Swapping residues in an antibody against a Fervidicola protein

The target is the copper amine oxidase-like N-terminal domain-containing protein of Fervidicola ferrireducens, possibly just one domain of it: MGSQSARVKGKNITLPVSPMIVNKRAMIPVRLAGEALGLDVKWDSKNRMLAVSRESVSAVLKLNSPFMVKSPGGWVDLGVGPALKGGILFVPANFFKEMGFNVRWDSKLKTIEIF

The starting antibody Fv, numbered sequentially along its heavy chain (HC) and light chain (LC): VH: QVQLQQSDAELVKPGASVKISCKASGYYFGYLKLHWVKQKPEQGLEWIGYIFQFSDKIKYNEKFKGKATLTADKSSSTAYMQLNSLTSEDSAVYFCKMGGPEYWGQGTTLTVSS VL: DIVMTQSQKFMSTSLGNRVSVTCKASQNINKALAWFQQKPGQSPKTLIYSASSRASGVPDRFTGSGSGTDFTLTINNVQSEDLAEYFCQQYYKSPYTFGGGTKLEIK

A model of the two together, with the target as the first chain:
């Protein structure tokens, strides 16, 4: 079976599903990964808005919209927006680059590393 | 095209209170921190605080606790700053600010004069 | 509180010259630094965020550099419209403090 784990700040995190690919982008469970990175992750299910922040940067995304409003930074095109699947909210891996993290694919461990 | 529109200039007497508004256009109001900044003539800029409505967070520069009260109304996409017990030291231009390059309000001039 | 120091209050230059505005933080702020331009009677305008990233619509003659405690805004090929005051701000830790500003004059 394919890997169902990610490595966030050196900790293994079990993903609830296999890595999801949308538009050739790896999709990451935002709450699981974000909270491990110390991000404040809030989901407004009524308005379908994802708000994520840390001390130095904050962002808001709309479900299925590829555009992220980042403060500071303004509008950023992520190429693919947040997606909801099986009750789990996913973001493309480059979201974490925009939030100030490094993102790396480890081909030997077949895991996504965020640090 | 206006992202943040502030209320008009105010002329008030010492001891009074004033409430300055900042109306946002766009769907992201409340989902980003909205900051308030003070600028006195010939002085620099001072960060007053922010309101982050969706996370129910308000943060103040300690210098402005008790002077400023930040609130917001998401239904009207409007943030407010109330300034209390006004003195001449409160005479300044006040800006609201939200992320991105076009997210500064136009400023509200407050003049506190006898 | 993190103190942001802009040691030069005034700078004077000629059209076409290169100027550098400096900003020093009292402690490491990584790259959580922004530069603003403010013309008389106007709101500040964001030029640079994250120490070196240009905001949308800002000419490429404005560049930011630095990390940690020492930061520089460089204006190449100074134009007449660059007559303004320039401020740095850290957003690493609240309170989010500003530098005292540098007024640029053009002879």
């Amino acid at each position: 079976m394919g890997s169902q784990s990610a490595r966030v700040k050196g900790k293994n995190i079990t993903l609830p599903v296999s890595p999801m690919i949308v538009n050739k982008r790896a999709m990451i469970p935002v709450r699981l990964a974000g909270e491990a990175l110390g991000l404040d992750v809030k989901w407004d299910s009524k308005n379908r808005m994802l708000a994520v922040s840390r001390e130095s940067v904050s962002a808001v995304l709309k479900l299925n919209s590829p555009f992220m409003v980042k403060s500071p930074g303004g509008w950023v095109d992520l190429g693919v927006g947040p997606a909801l699947k099986g009750g789990i909210l996913f973001v493309p891996a480059n979201f974490f680059k925009e939030m100030g993290f490094n993102v790396r694919w480890d081909s030997k461990l077949k895991t996504i590393e965020i640090f | 095209q206006v992202q943040l529109q502030q209320s008009d200039a105010e002329l008030v007497k010492p001891g009074a209170s004033v409430k300055i508004s900042c109306k946002a256009s766009g769907y992201y109001f409340g989902y980003l921190k909205l900051h308030w900044v003070k600028q006195k003539p010939e002085q620099g800029l001072e960060w007053i605080g922010y309101i982050f409505q969706f996370s129910d967070k308000i943060k103040y520069n300690e210098k402005f606790k008790g002077k400023a009260t930040l609130t917001a109304d998401k239904s009207s996409s409007t943030a407010y700053m109330q300034l209390n017990s006004l003195t001449s030291e409160d005479s300044a231009v006040y800006f609201c600010k939200m992320g991105g390059p076009e997210y500064w309000g136009q400023g509200t001039t407050l003049t506190v004069s006898s | 509180d993190i103190v942001m120091t802009q040691s030069q209050k005034f700078m004077s230059t000629s059209l076409g010259n290169r100027v550098s505005v400096t900003c020093k933080a009292s402690q490491n702020i990584n790259k959580a630094l922004a530069w603003f331009q403010q013309k008389p009677g106007q709101s500040p305008k964001t030029l640079i965020y994250s120490a070196s990233s240009r905001a949308s619509g800002v000419p490429d003659r404005f560049t930011g550099s630095g990390s940690g405690t020492d930061f520089t805004l460089t204006i190449n090929n100074v134009q007449s419209e660059d007559l303004a005051e320039y401020f740095c701000q850290q957003y690493y830790k609240s309170p989010y403090t500003f530098g005292g500003g540098t007024k640029l004059e053009i002879k």

All structures and outcomes here are computed predictions, and none has been confirmed by experiment.

1. Problem: What happens with HC Y31R in CDR-H1 and LC Y91F in CDR-L3? Solution: The predicted loss is large, and the mutant cannot be placed on the target with confidence. In the starting design, HC Y31 hydrogen bonds to target D44 and N47 and rests against M49 and V60, while LC Y91 lies against target S56 and P72. Without a reliable structure, the new contacts are unknown, and neither swap can take the blame alone.

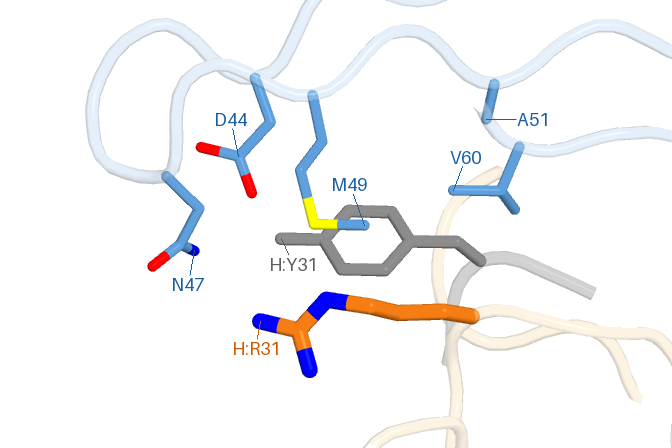
HC Y31R near target D44, N47, M49 and V60, with the old side chain in gray, the new one in orange and target residues in blue. In every panel, a dashed line is a polar contact in that particular model; the discussion ignores those that don't recur across predictions.

2. Problem: How does HC S55F in CDR-H2 fare? Solution: The modelled interface improves. The serine offers a hydrogen bond to target D40, whereas the phenylalanine spreads over D40, K42, A51 and V52 on the target's strands. Target K42 also gains a backbone hydrogen bond from HC F54 and a salt bridge with HC D56. Covering this surface with a ring seems worth more than the lost polar contact. This mutant becomes the working design.

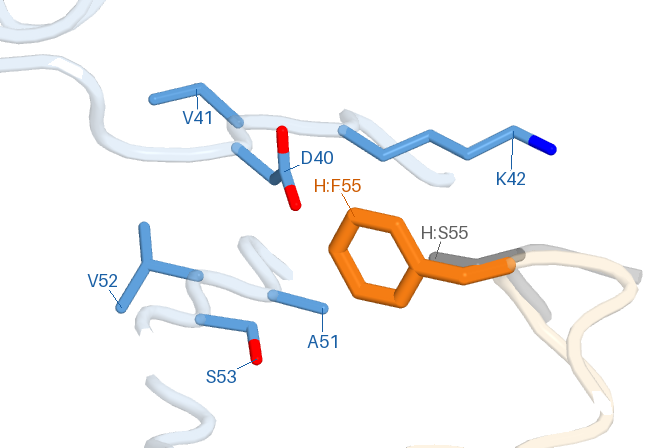
HC S55F beside target D40, K42, A51 and V52.

3. Problem: What if HC Y31R is paired with HC E102R in CDR-H3? Solution: The modelled interface deteriorates sharply, so both are dropped. HC R31 forms a salt bridge with target D44 and still reaches M49, but lacks the tyrosine's contacts with N47 and V60. HC R102 leaves target P72, and HC L32 and F54 lose some packing. New contacts elsewhere, including two to target E55, apparently cannot make up the difference.

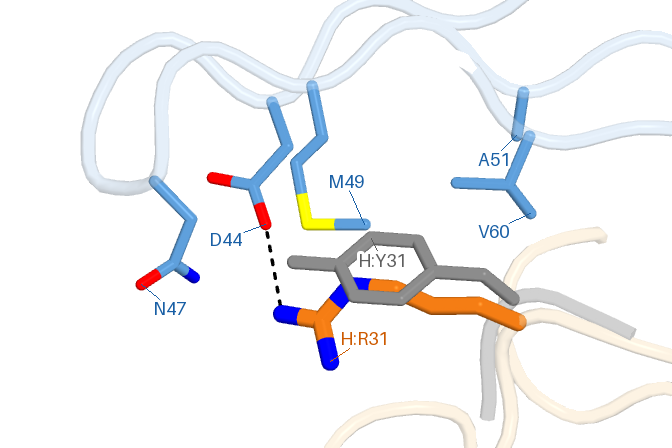
HC Y31R among target D44, N47, M49 and V60.

4. Problem: What does HC D56S do in CDR-H2? Solution: The prediction is essentially unchanged, and the working design stays. The short, neutral serine gives up the salt bridge with target K42, while HC K33 picks up a hydrogen bond to the backbone of target E55. Either the two changes offset each other or the bridge contributes little, as is common for charge pairs exposed to water.

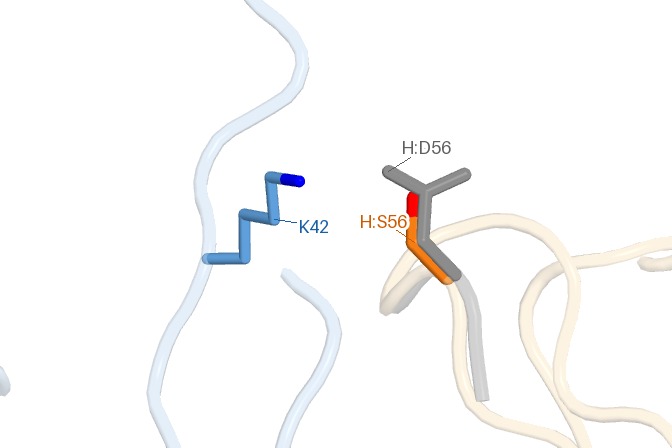
HC D56S next to target K42.

5. Problem: What comes of HC F55A with HC E102L? Solution: A large predicted loss rules out the pair. Of the phenylalanine's partners, alanine keeps only target K42, and HC F54 loses its backbone hydrogen bond to that residue. HC L102 makes no lasting contact where the glutamate lay against target P72. Removing the ring plausibly undoes the benefit of mutant 2, though position 102 may share the cost.

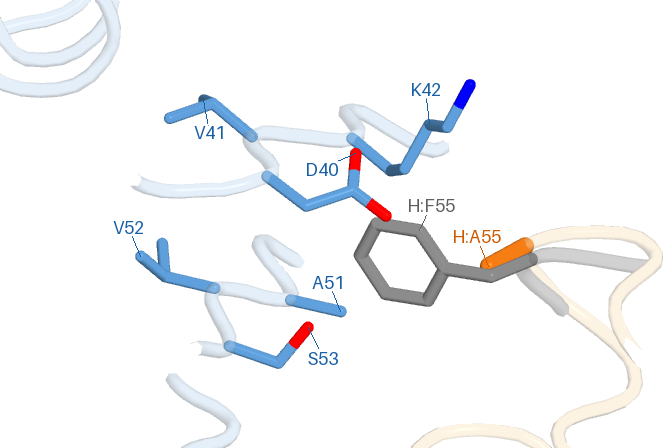
HC F55A with target D40, K42, A51 and V52.

6. Problem: How do HC Y27F in CDR-H1 and LC K93S in CDR-L3 compare with the working design? Solution: The modelled interface holds level, and neither is kept. HC F27 stays on target M49 but loses W75, and LC position 93 only grazes target E55 as either lysine or serine. Neither the hydroxyl nor the positive charge appears essential.

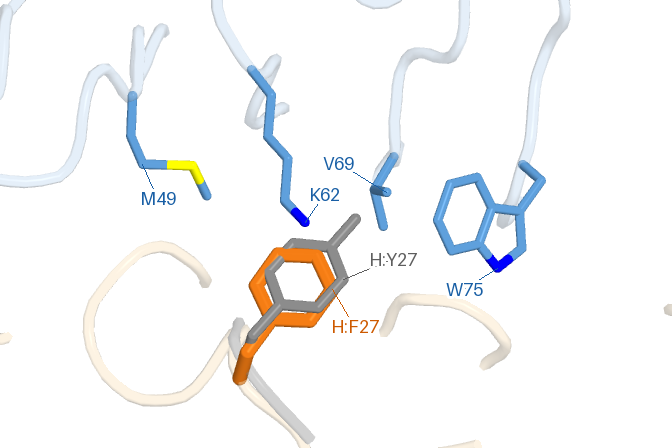
HC Y27F near target M49 and W75.

7. Problem: What follows from HC Y31S and HC K33T, both in CDR-H1? Solution: The result is a large predicted loss with no trustworthy binding arrangement, so the mutant is discarded. Serine is probably too short to span target D44, N47, M49 and V60 as the tyrosine does. HC K33 only brushes target S53, R54, E55 and S58 beforehand, which points suspicion at position 31 without proving it.

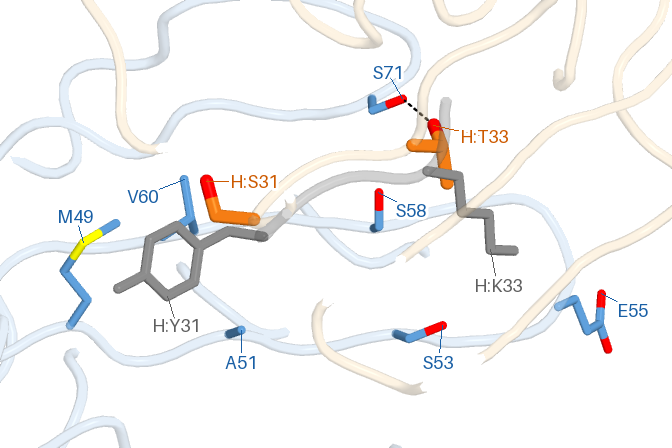
HC Y31S and HC K33T with target M49, S53, E55, S58 and V60.

8. Problem: What about HC G30K and HC L32F in the same loop? Solution: Together they bring a predicted gain. The glycine has no stable contact, but the lysine reaches target D44 for a salt bridge. The phenylalanine keeps the leucine's contacts with target S58, A59, V60 and S71 and adds V69, and HC Y28 now settles against target M49 and V60. Both charge pairing and fuller coverage of the strands could help. The two swaps join the working design.

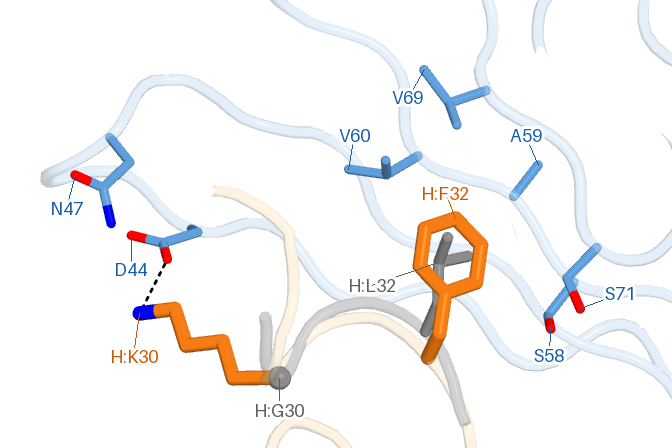
HC L32F and HC G30K with target D44, S58, A59, V60, V69 and S71.

9. Problem: Does LC A55Y in CDR-L2 change anything? Solution: There is no clear predicted change, and alanine stays. The tyrosine does bridge a gap that alanine leaves, touching target G73 and hydrogen bonding to its backbone. The contacts do not explain why this earns nothing.

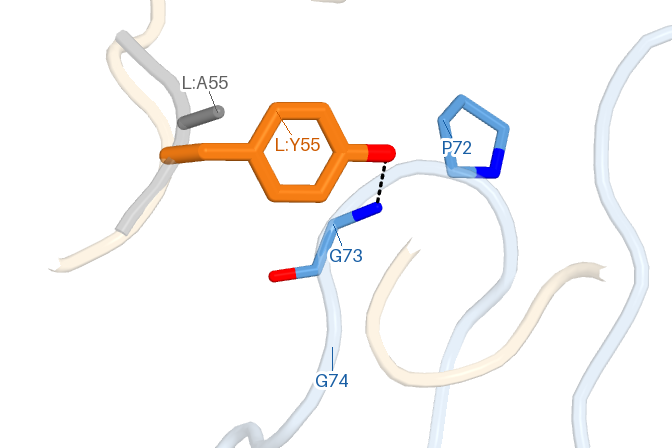
LC A55Y beside target P72, G73 and G74.

10. Problem: How does HC Y27F behave alone in the present working design? Solution: The modelled interface is about the same, so the swap is left out. The ring remains on target M49 and adds N47, while HC G100 gains a backbone hydrogen bond to target S71. As in mutant 6, either aromatic residue seems to serve.

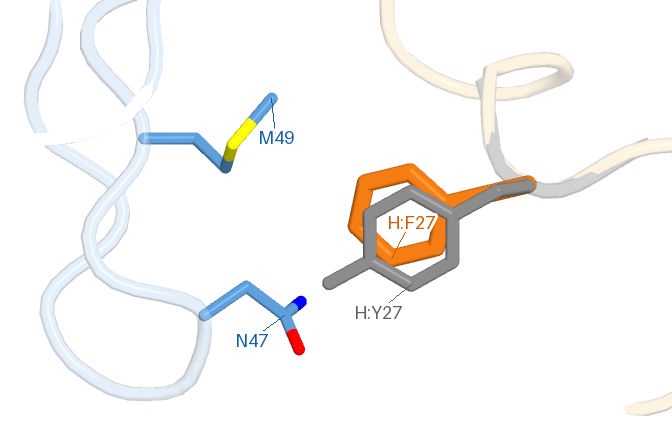
HC Y27F with target N47 and M49.

11. Problem: What is the effect of HC F32S? Solution: The modelled interface deteriorates, and phenylalanine is retained. Serine holds none of the ring's contacts with target S58, A59, V60, V69, K70 and S71, and new hydrogen bonds from HC K33 and E102 do not compensate. This single swap suggests that the patch needs nonpolar bulk, although it cannot say how much phenylalanine adds over leucine.

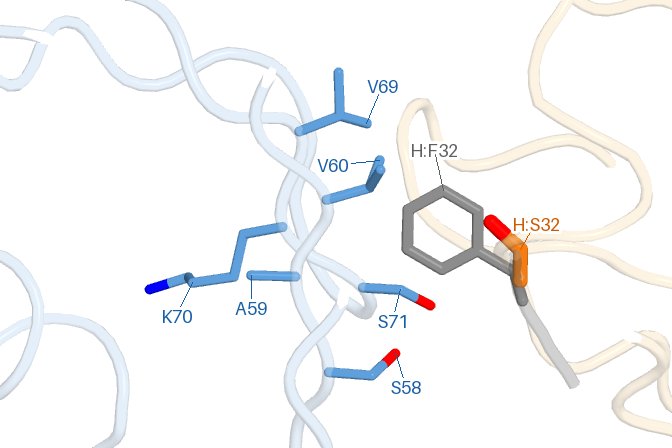
HC F32S facing target S58, A59, V60, V69, K70 and S71.

12. Problem: Where do HC G100P in CDR-H3 and LC Y96R in CDR-L3 lead? Solution: They yield a predicted gain. The glycine only skims target V69, K70 and S71, whereas proline sits against all three and may also stiffen the loop. The LC tyrosine already hydrogen bonds to target E55, but arginine engages both its charge and its backbone. LC Y49 also gains a hydrogen bond to the backbone of target G73. The credit cannot be divided here, and both swaps enter the working design.

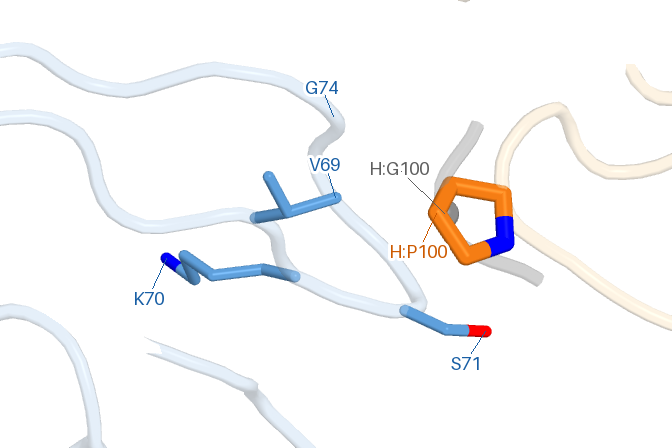
HC G100P against target V69, K70 and S71.

13. Problem: What happens when HC F55P accompanies the reversal HC P100G? Solution: The modelled interface deteriorates, and the working design stands. HC P55 touches only target D40 and K42, giving up V41, A51, V52 and S53. Target K42 loses its bonds to HC F54 and D56, and HC G100 is left with a faint touch on target S71. Packing shrinks at both sites, so either could be responsible.

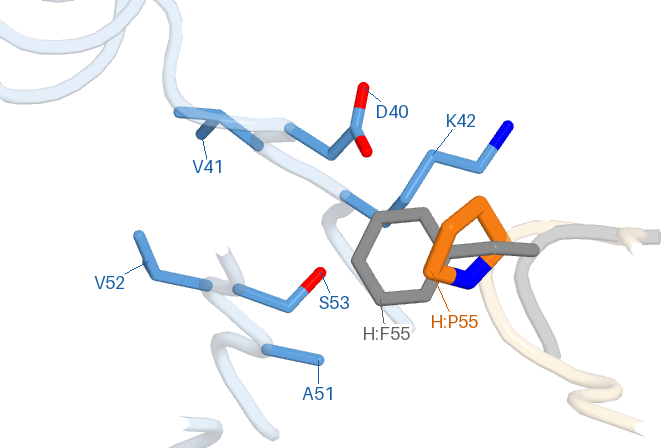
HC F55P with target D40, V41, K42, A51, V52 and S53.

14. Problem: How do LC Y49N in the framework and LC S94M in CDR-L3 play out? Solution: The prediction hardly moves, and neither is adopted. Asparagine keeps target P72 but loses G73. Methionine rests against target E55 in place of the serine's hydrogen bond, and HC K59 loses its salt bridge to E55. These polar contacts seem dispensable, unless the new packing offsets their loss.

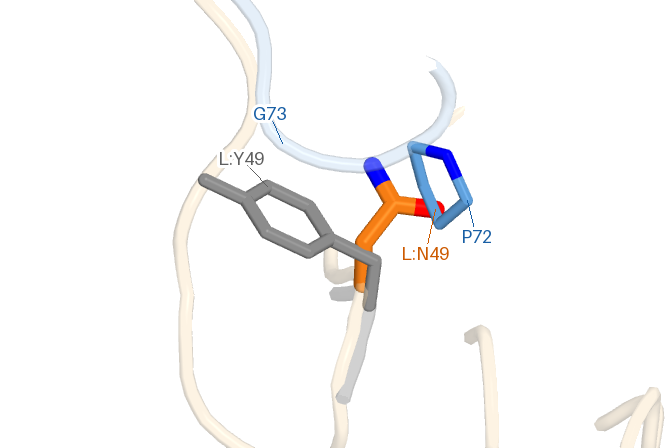
LC Y49N beside target P72 and G73.

15. Problem: What does HC P100G do alongside HC L34M in CDR-H1? Solution: This mutant shows a predicted loss and is set aside. HC position 34 has no persistent target contact as leucine or methionine, while glycine loosens the fit against target V69, K70 and S71. With mutants 12 and 13, this suggests that the proline matters, though an indirect effect of the methionine remains possible.

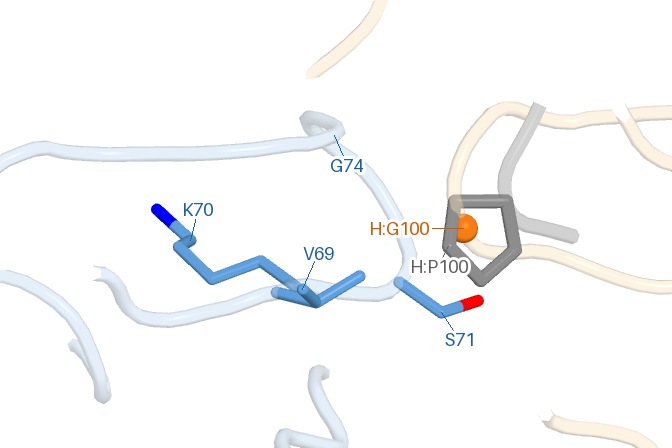
HC P100G with target V69, K70 and S71.

16. Problem: What results from HC G99K in CDR-H3? Solution: The modelled interface deteriorates greatly, so glycine stays. Lysine presses against target S71, which the glycine only just reaches, but HC E102 loses both its hydrogen bond to S71 and its contact with target P72. A long side chain probably crowds this spot or reshapes the loop.

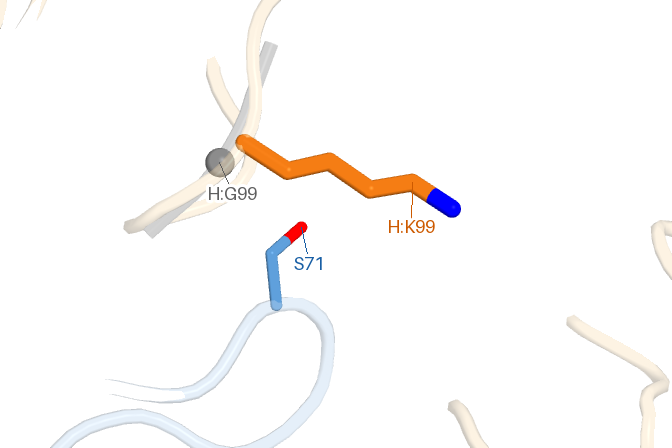
HC G99K next to target S71.

17. Problem: What do HC K33Y and HC F55I do together? Solution: The predicted loss is large, and both are rejected. The tyrosine lies against target S53 and S58 but forfeits the lysine's hydrogen bonds to the backbone of R54 and E55. Isoleucine covers only target D40 and K42, and the HC D56 salt bridge disappears. Being nonpolar may not suffice at position 55, though the two effects cannot be separated.

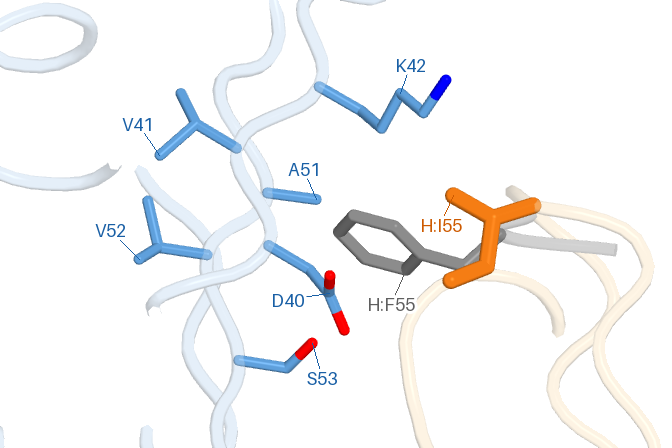
HC F55I with target D40, V41, K42, A51, V52 and S53.

The best design is mutant 12, which carries HC G30K, L32F, S55F and G100P plus LC Y96R. Its interface is modelled with confidence and represents a large predicted gain over the start: VH: QVQLQQSDAELVKPGASVKISCKASGYYFKYFKLHWVKQKPEQGLEWIGYIFQFFDKIKYNEKFKGKATLTADKSSSTAYMQLNSLTSEDSAVYFCKMGPPEYWGQGTTLTVSS VL: DIVMTQSQKFMSTSLGNRVSVTCKASQNINKALAWFQQKPGQSPKTLIYSASSRASGVPDRFTGSGSGTDFTLTINNVQSEDLAEYFCQQYYKSPRTFGGGTKLEIK

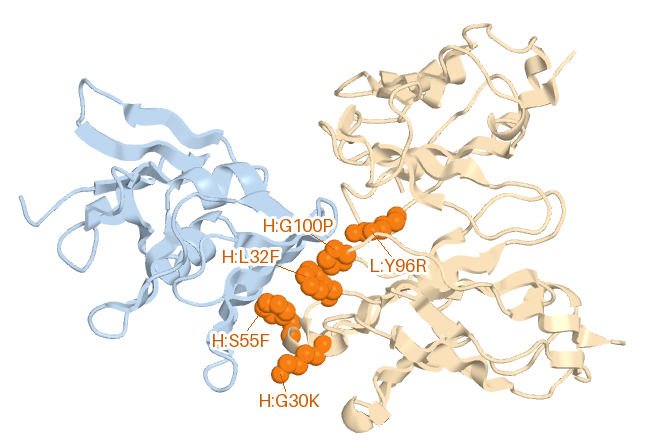
The final complex, with the target in pale blue, the binder in pale orange and side chains that differ from the start as orange spheres.

For this target, the predictions favor rings laid across its strands. HC F55 covers target D40 to K42 and A51 to S53, while HC F32 and P100 share the patch around target V69 to S71. HC Y31 combines packing on target M49 and V60 with hydrogen bonds to D44 and N47. Every mutant that replaces it fares much worse, although always with a second swap present.

Long, positive side chains appear to suit the target's acidic residues, with HC K30 at D44 and LC R96 at E55, while HC K33 bonds to the nearby backbone. HC 27 and 56 and LC 49, 55, 93 and 94 tolerate the swaps tried. The predictions argue against small residues at HC 32, non-aromatic ones at HC 31 and 55, glycine at HC 100 and lysine in place of HC G99. They also suggest caution at HC E102, where both replacements lose target P72.